# Fitting a minibinder to a DUF6916 domain

How does a small protein hold a surface where greasy side chains lie among histidines, acids and exposed backbone? It has to cover the nonpolar patches without stranding the polar groups beside them. That is the problem posed by this site on a DUF6916 domain-containing protein from Geobacteraceae.

Target sequence: MTKLKKEDFEPHLATVFQVLPSGMEPVPVELVQVEDKSSAALEVFSLMFKGSTDNVFHHDTHRVRHGVMGELEIFLGPVHTGKLDAVYYQAIFSSPRG

Starting 94-residue minibinder: SRKFKVYVGGEEPPDPLSEEELRKVLRERIKKLREIVEKLPPLERYILEDLLDRAQYIVDNYPDLDKMVRDINNIFQSIKDQGLSDDLFYIKIV

In silico complex, binder last:
Amino acid sequence: MTKLKKEDFEPHLATVFQVLPSGMEPVPVELVQVEDKSSAALEVFSLMFKGSTDNVFHHDTHRVRHGVMGELEIFLGPVHTGKLDAVYYQAIFSSPRG
Amino acid sequence: SRKFKVYVGGEEPPDPLSEEELRKVLRERIKKLREIVEKLPPLERYILEDLLDRAQYIVDNYPDLDKMVRDINNIFQSIKDQGLSDDLFYIKIV
Repeated sequence: MTKLKKEDFEPHLATVFQVLPSGMEPVPVELVQVEDKSSAALEVFSLMFKGSTDNVFHHDTHRVRHGVMGELEIFLGPVHTGKLDAVYYQAIFSSPRG
Repeated sequence: SRKFKVYVGGEEPPDPLSEEELRKVLRERIKKLREIVEKLPPLERYILEDLLDRAQYIVDNYPDLDKMVRDINNIFQSIKDQGLSDDLFYIKIV
């Protein structure tokens, strides 16, 4: 599987992924949203992950592991949500059409 | 050598760019975004400055142009999604 699609992640909603930030222990995050954001010019989808307020990692291209999907490379980092109980992380995958 | 088209607001660019010209355009875009971000409330500012720092690192240091373009396109869509920019900004390899 050389290109990740929204449909690859949809079966794994509510499951835990392990993010492997450089210099940190693995950080568990839960996939809580998969959303299509495509337009005429771009195929776009986003992932939202929920994590603990402990061990927050920065935006980077992270190695990520999942029990079914295996090892992934995902640009992932915190986004502002106004929610205080957790840190939410977003990944966006975009590809120009044509 | 490889060429790149930079689309802003969906408009077809006049001429393809070289690698060096692309990196210059991207640095200028990041600089303008930093000027907007520095005026935001502290928490929003901290988050978006971190994102722009990673964008800057990628533009300055990635030798693999396919990865650079992929990651930069993803970052700029994230920036748009977070409301920092209204225009559509993306790169195609020609």

All structures and effects here are computed, so a prediction rather than an assay decides each outcome. Every mutant is compared with the parent sequence, the best design up to that point. Mutated positions always belong to the binder.

## L to F at position 51, Y to V at 62, N to Q at 74

L51, in the binder's second helix, rests on target H59 and F75, while loop residue Y62 grazes target T61. N74, in the third helix, hydrogen-bonds to the backbone of target I92 and S94. Is my colleague right that this mutant is predicted to bind more poorly?

Yes, far more poorly by prediction. No reliable complex forms. The longer glutamine may overshoot its backbone partners, but any of the three could be responsible.

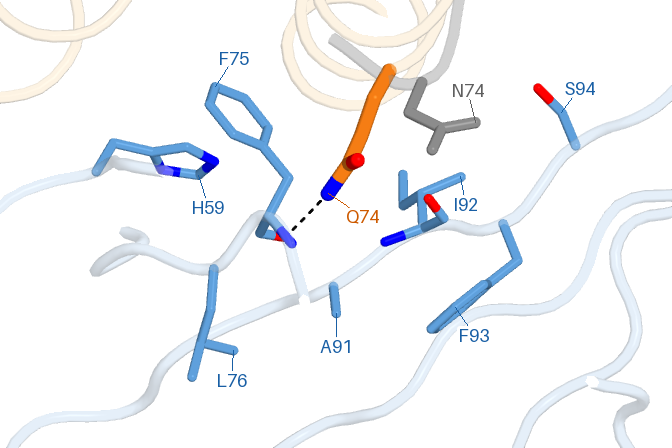
N to Q at position 74 near target I92 and S94, with the old side chain gray, the new one orange and target residues blue. The close-ups each come from a single predicted structure, whose polar contacts are dashed; a bond that most other predictions lack is treated as absent in the text.

## E to Q at position 44, L to M at 51, K to E at 92

Binder E44 touches target H80, and L51 meets target H59 and F75. K92, on a binder strand, reaches target P96 and the R97 backbone. Would one anticipate a drop in predicted binding?

No, comparable binding is predicted. Q44 keeps its contact, M51 trades target F75 for V79, and E92 lets go, suggesting some latitude at these positions.

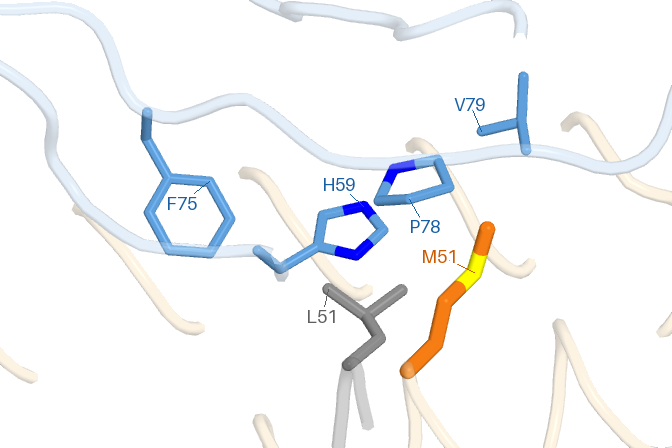
L to M at position 51, with target H59, F75 and V79.

## N to Y at position 74, S to D at 78, D to K at 81

Along the third helix, N74 bonds to target backbone, S78 bonds to target Q90, and D81 pairs with target K37. Does replacing them help or hurt?

It hurts badly in the prediction, leaving no credible docked arrangement. Lysine would face a like charge and tyrosine lacks asparagine's amide, though neither effect is isolated.

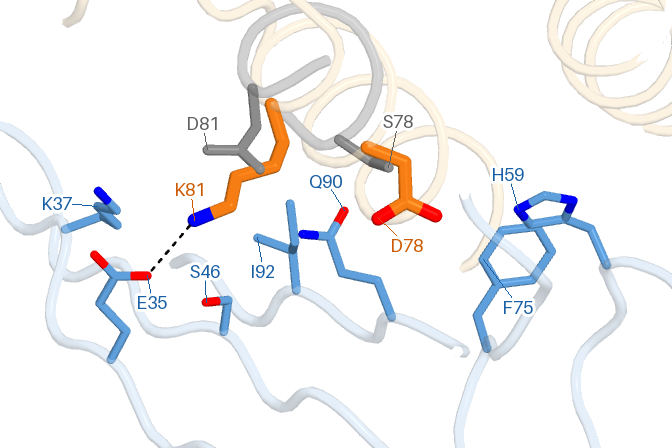
D to K at position 81 and S to D at 78, near target K37, Q90 and I92.

## L to E at position 88

L88, in a binder loop, leans on target L42. Is the effect on predicted affinity positive, negative or null?

Positive, as computed. Glutamate still touches target L42 and adds a hydrogen bond to target S39, probably because its carbon stem and polar tip each find a partner. This mutant becomes the parent sequence.

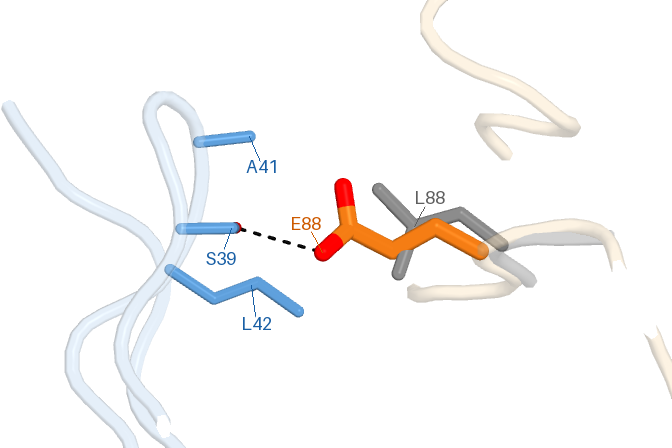
L to E at position 88, beside target S39 and L42.

## L to I at position 51, R to K at 54, D to E at 71

Binder L51 and R54 both touch target H59 and F75, R54 forms a salt bridge with target D60, and D71 bonds to target T61. True or false: these mutations strengthen modelled binding?

False; predicted binding is essentially unchanged. I51 loses target F75, but K54 and E71 retain the polar links, as their similar chemistry would suggest.

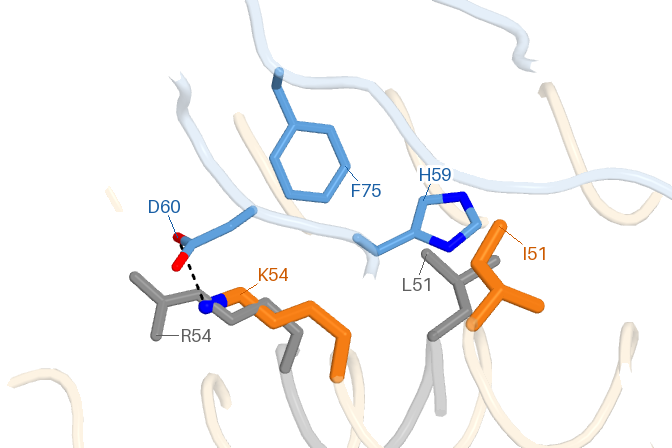
R to K at position 54 and L to I at 51, with target H59, D60 and F75.

## I to K at position 47, R to E at 54, E to D at 88

Binder I47 lies against target V79 and H80, R54 pairs with target D60, and E88 bonds to target S39. Could you assess whether the predicted result is a better or worse binder?

A much worse one, in the model. D88 keeps its bond, but E54 sets an acid beside target D60, and K47 brings charge to target P78 and V79. Either mismatch could be costly.

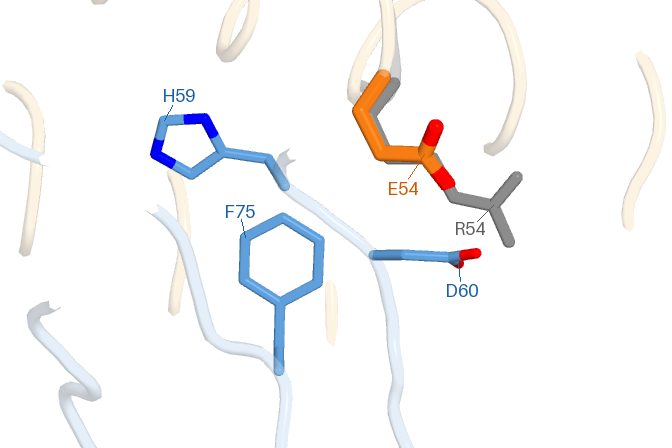
R to E at position 54, facing target H59, D60 and F75.

## S to I at position 78

Binder S78 bonds to target Q90 and touches target I92. Is this mutant predicted to bind more poorly, as my colleague suspects?

No, computed binding is comparable. Isoleucine gives up the hydrogen bond but nestles against target F75 and I92, apparently an even trade.

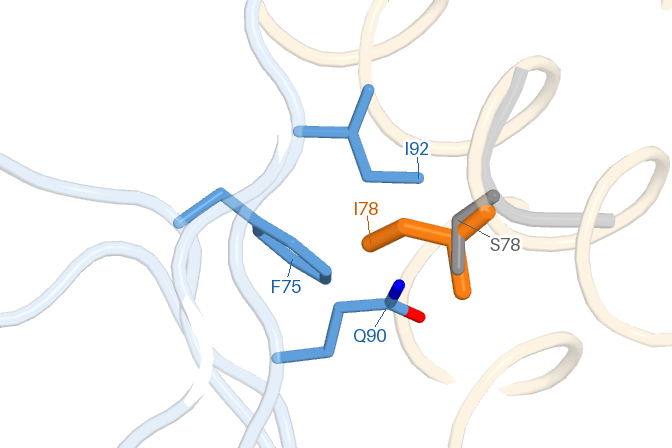
S to I at position 78, among target F75, Q90 and I92.

## L to M at position 43, R to N at 54, K to L at 92

Binder L43 touches target H80, R54 pairs with target D60, and K92 reaches target P96 and R97. Should one expect computed binding to decline?

Yes, the predicted binding is much weaker. M43 holds its place, N54 retains only target F75, and L92 turns to target L42. Binder R70 and D71 also lose their polar links, so the damage may be distributed.

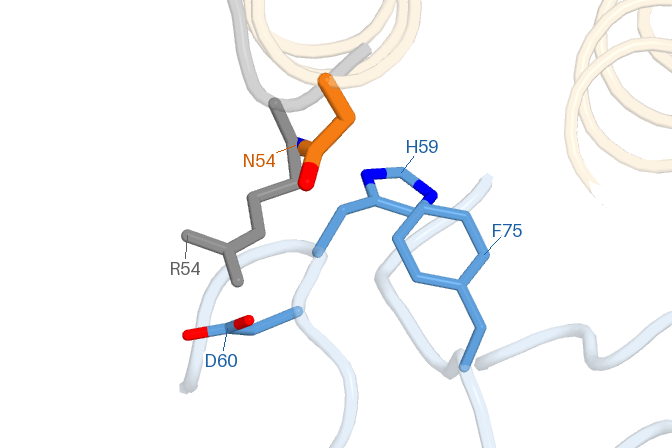
R to N at position 54, near target H59, D60 and F75.

## I to K at position 47, N to D at 74, Q to K at 77

Binder I47 covers target V79 and H80, N74 bonds to target backbone, and Q77 touches target L42 and S94. Do these mutations help or hurt?

They are predicted to hurt severely, and no dependable binding mode emerges. Aspartate cannot donate hydrogen bonds as asparagine does, and both lysines land near nonpolar groups. All three are plausible culprits.

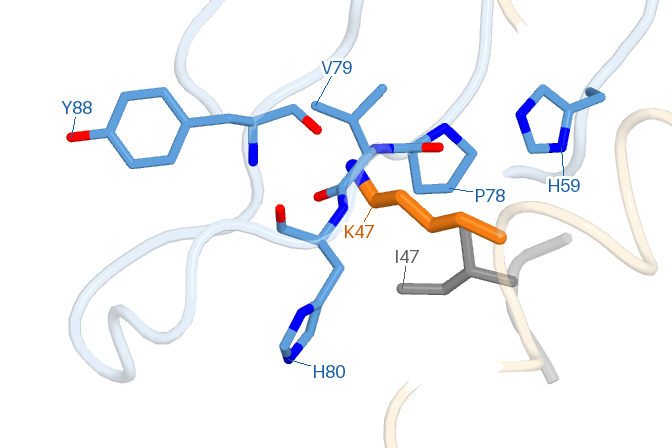
I to K at position 47 near target P78, V79 and H80, with the mutant overlaid on the parent's pose.

## L to K at position 51, I to V at 58, R to G at 70

Binder L51 sits on target H59 and F75, I58 skims target F75, and R70 pairs with target E73. Is the effect positive, negative or null?

The modelled effect is negative, and the binder shifts. K51 bonds to target H59 and the P78 backbone, but neither it nor V58 reaches target F75, and G70 forfeits the salt bridge. The new bonds apparently fail to compensate.

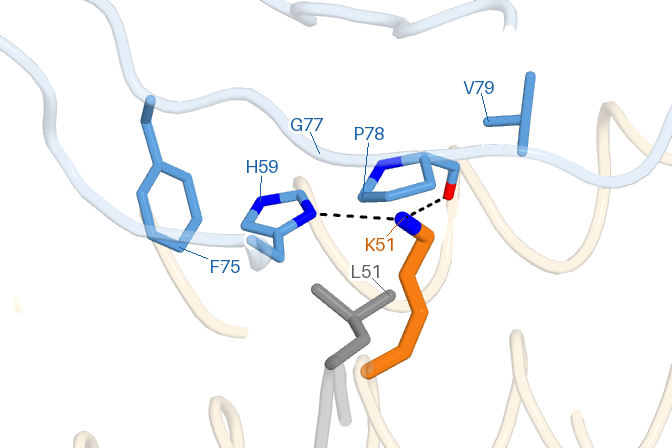
L to K at position 51, with target H59, F75 and P78.

## R to G at position 54, Q to A at 77, D to E at 87

Binder R54 spans target H59, D60 and F75, Q77 touches target L42 and S94, and loop residue D87 has no lasting partner. True or false: computed binding improves?

False; predicted binding gets far weaker. G54 and E87 make no stable contact, and A77 only brushes target I92. Trimming two side chains removes contact area, but the cause is not isolated.

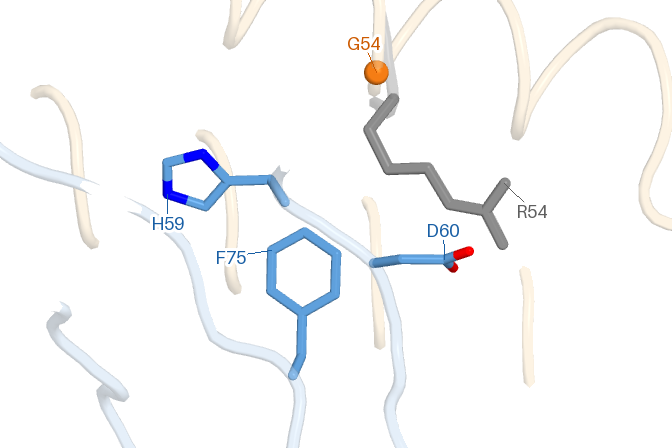
R to G at position 54, opposite target H59, D60 and F75.

## R to G at position 54

Here only the binder's arginine, with its salt bridge to target D60, is replaced. Would this be predicted to make a better or worse binder?

Neither; it stays comparable by prediction. Glycine hardly reaches the target, but the binder's L51 backbone now bonds to target H59, I58 meets target F75, and Y62 bonds to target T61. Neighbors seem to compensate, so losing this bridge cannot alone explain the earlier setbacks.

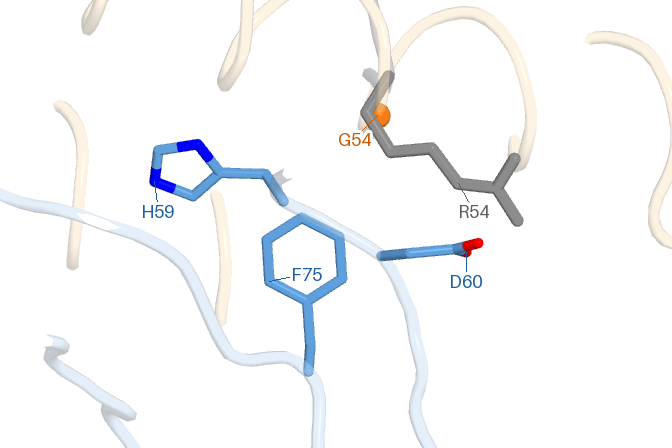
R to G alone at position 54, with target H59, D60 and F75.

## L to R at position 43, R to K at 54, I to V at 58

Binder L43 touches target H80, R54 pairs with target D60, and I58 skims target F75. Is my colleague right that the predicted binding is poorer?

Yes, the computed drop is large. R43 still touches target H80 and K54 keeps the bridge, while V58 and binder E44 lose contact. These modest changes do not readily explain the drop.

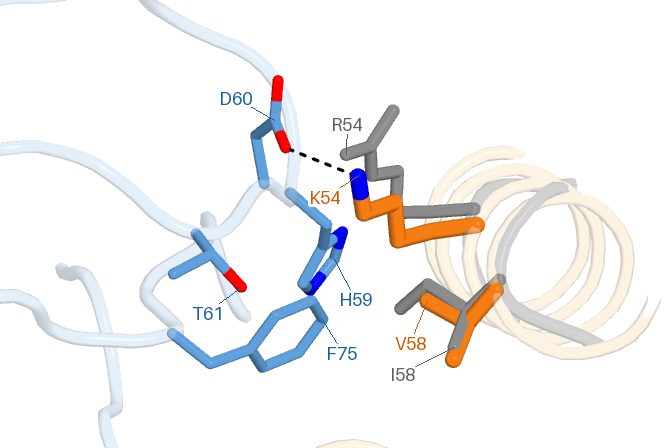
R to K at position 54 and I to V at 58, near target D60 and F75.

## K to Y at position 5, I to Y at 47, I to A at 75

K5, on the binder's first strand, has no regular target partner. Binder I47 covers target V79 and H80, and I75 meets target F75. Would one anticipate a fall in modelled binding?

No, better binding is predicted. Y47 extends onto target P78, A75 still touches target F75, and Y5 stays uninvolved. Broader ring contact or a closer-seated helix may contribute. All three pass into the parent sequence.

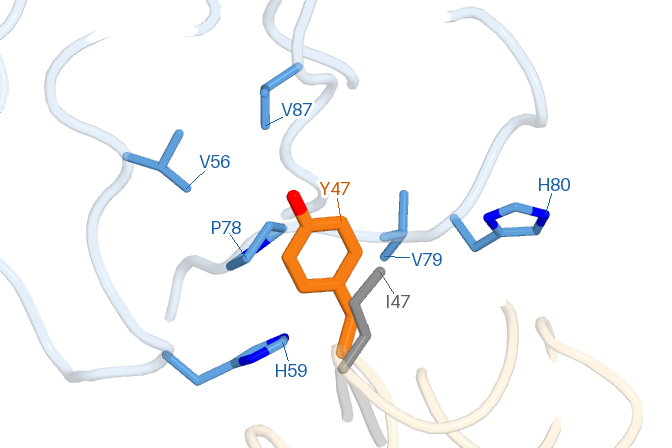
I to Y at position 47, against target P78, V79 and H80.

## Y to I at position 90

Y90, on the binder's second strand, lies across target A41, L42 and P96. Does isoleucine help or hurt?

It hurts, according to the prediction. I90 keeps target L42 and P96 but misses A41, suggesting that the ring's breadth matters.

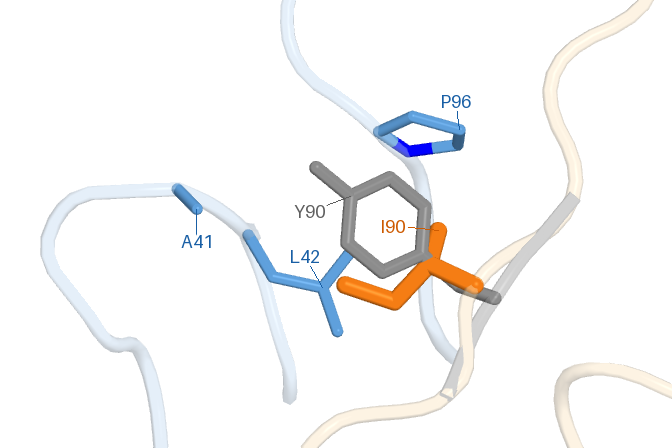
Y to I at position 90, with target A41, L42 and P96.

## A to E at position 75

Binder A75 faces the ring of target F75. Is the effect positive, negative or null?

Strongly negative, as modelled. Glutamate still touches the ring, but binder Y62 and N74 lose bonds to target T61 and I92. Since isoleucine and alanine both fit, burying a charge is the likely problem.

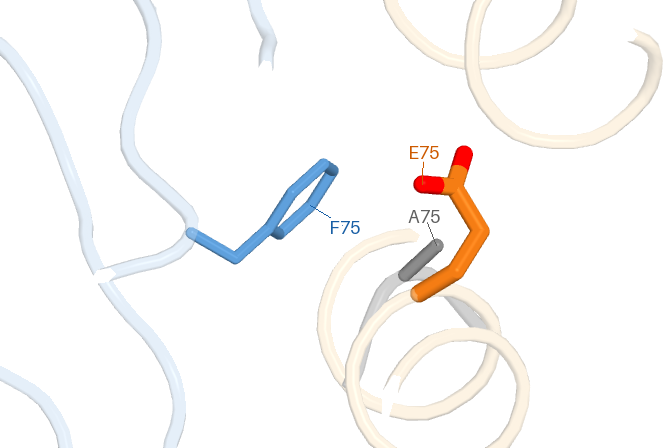
A to E at position 75, against target F75.

## R to G at position 54, Y to F at 62, Q to A at 77

Binder R54 engages target H59, D60 and F75, Y62 now bonds to target T61, and Q77 touches target L42 and I92. True or false: these mutations strengthen computed binding?

True, predicted binding improves. G54 makes only glancing contact, F62 rests on target T61, A77 on target I92, and binder K67 gains a salt bridge to target E73. The same glycine and alanine fared badly earlier, so their effect seems to depend on the surrounding sequence. All three are kept.

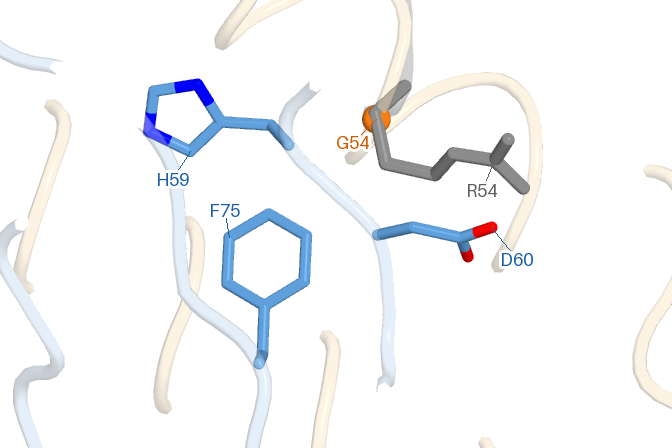
R to G at position 54 in this mutant, near target H59, D60 and F75.

## What does this target want?

The best design is that last mutant, predicted to bind far better than the start, with a confidently modelled interface. It carries Y5, Y47, G54, F62, A75, A77 and E88.

Final sequence: SRKFYVYVGGEEPPDPLSEEELRKVLRERIKKLREIVEKLPPLERYYLEDLLDGAQYIVDNFPDLDKMVRDINNAFASIKDQGLSDDEFYIKIV

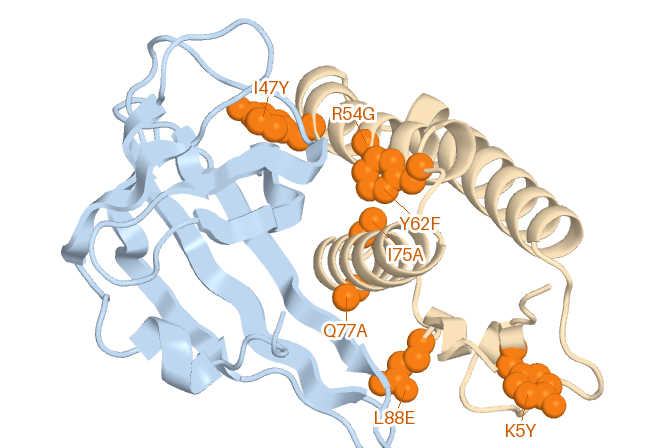
The final complex, with the target pale blue, the binder pale orange and mutated side chains as orange spheres.

The predictions favor nonpolar binder residues at 51 and 75, around target H59 and F75, and a broad ring at 90 over target A41, L42 and P96. Glutamate beats leucine at 88, where it reaches target S39. Tyrosine at 47 and phenylalanine at 62 appear useful, though each arrives with other mutations.

Polar contacts frame this core: binder D50 with target H58 and H59, D71 with target T61, K67 and R70 with target E73, D81 with target K37, and N74 with target backbone. Every mutant replacing N74 loses its predicted pose, although none changes it alone. Position 78 accepts serine or isoleucine, and 54 can do without its salt bridge.

The clearest things to avoid are an acid at binder position 75 and shrinking Y90 to isoleucine. Combined mutations also argue, less firmly, against lysine at 47 or 51 and against like charges facing target D60 or K37.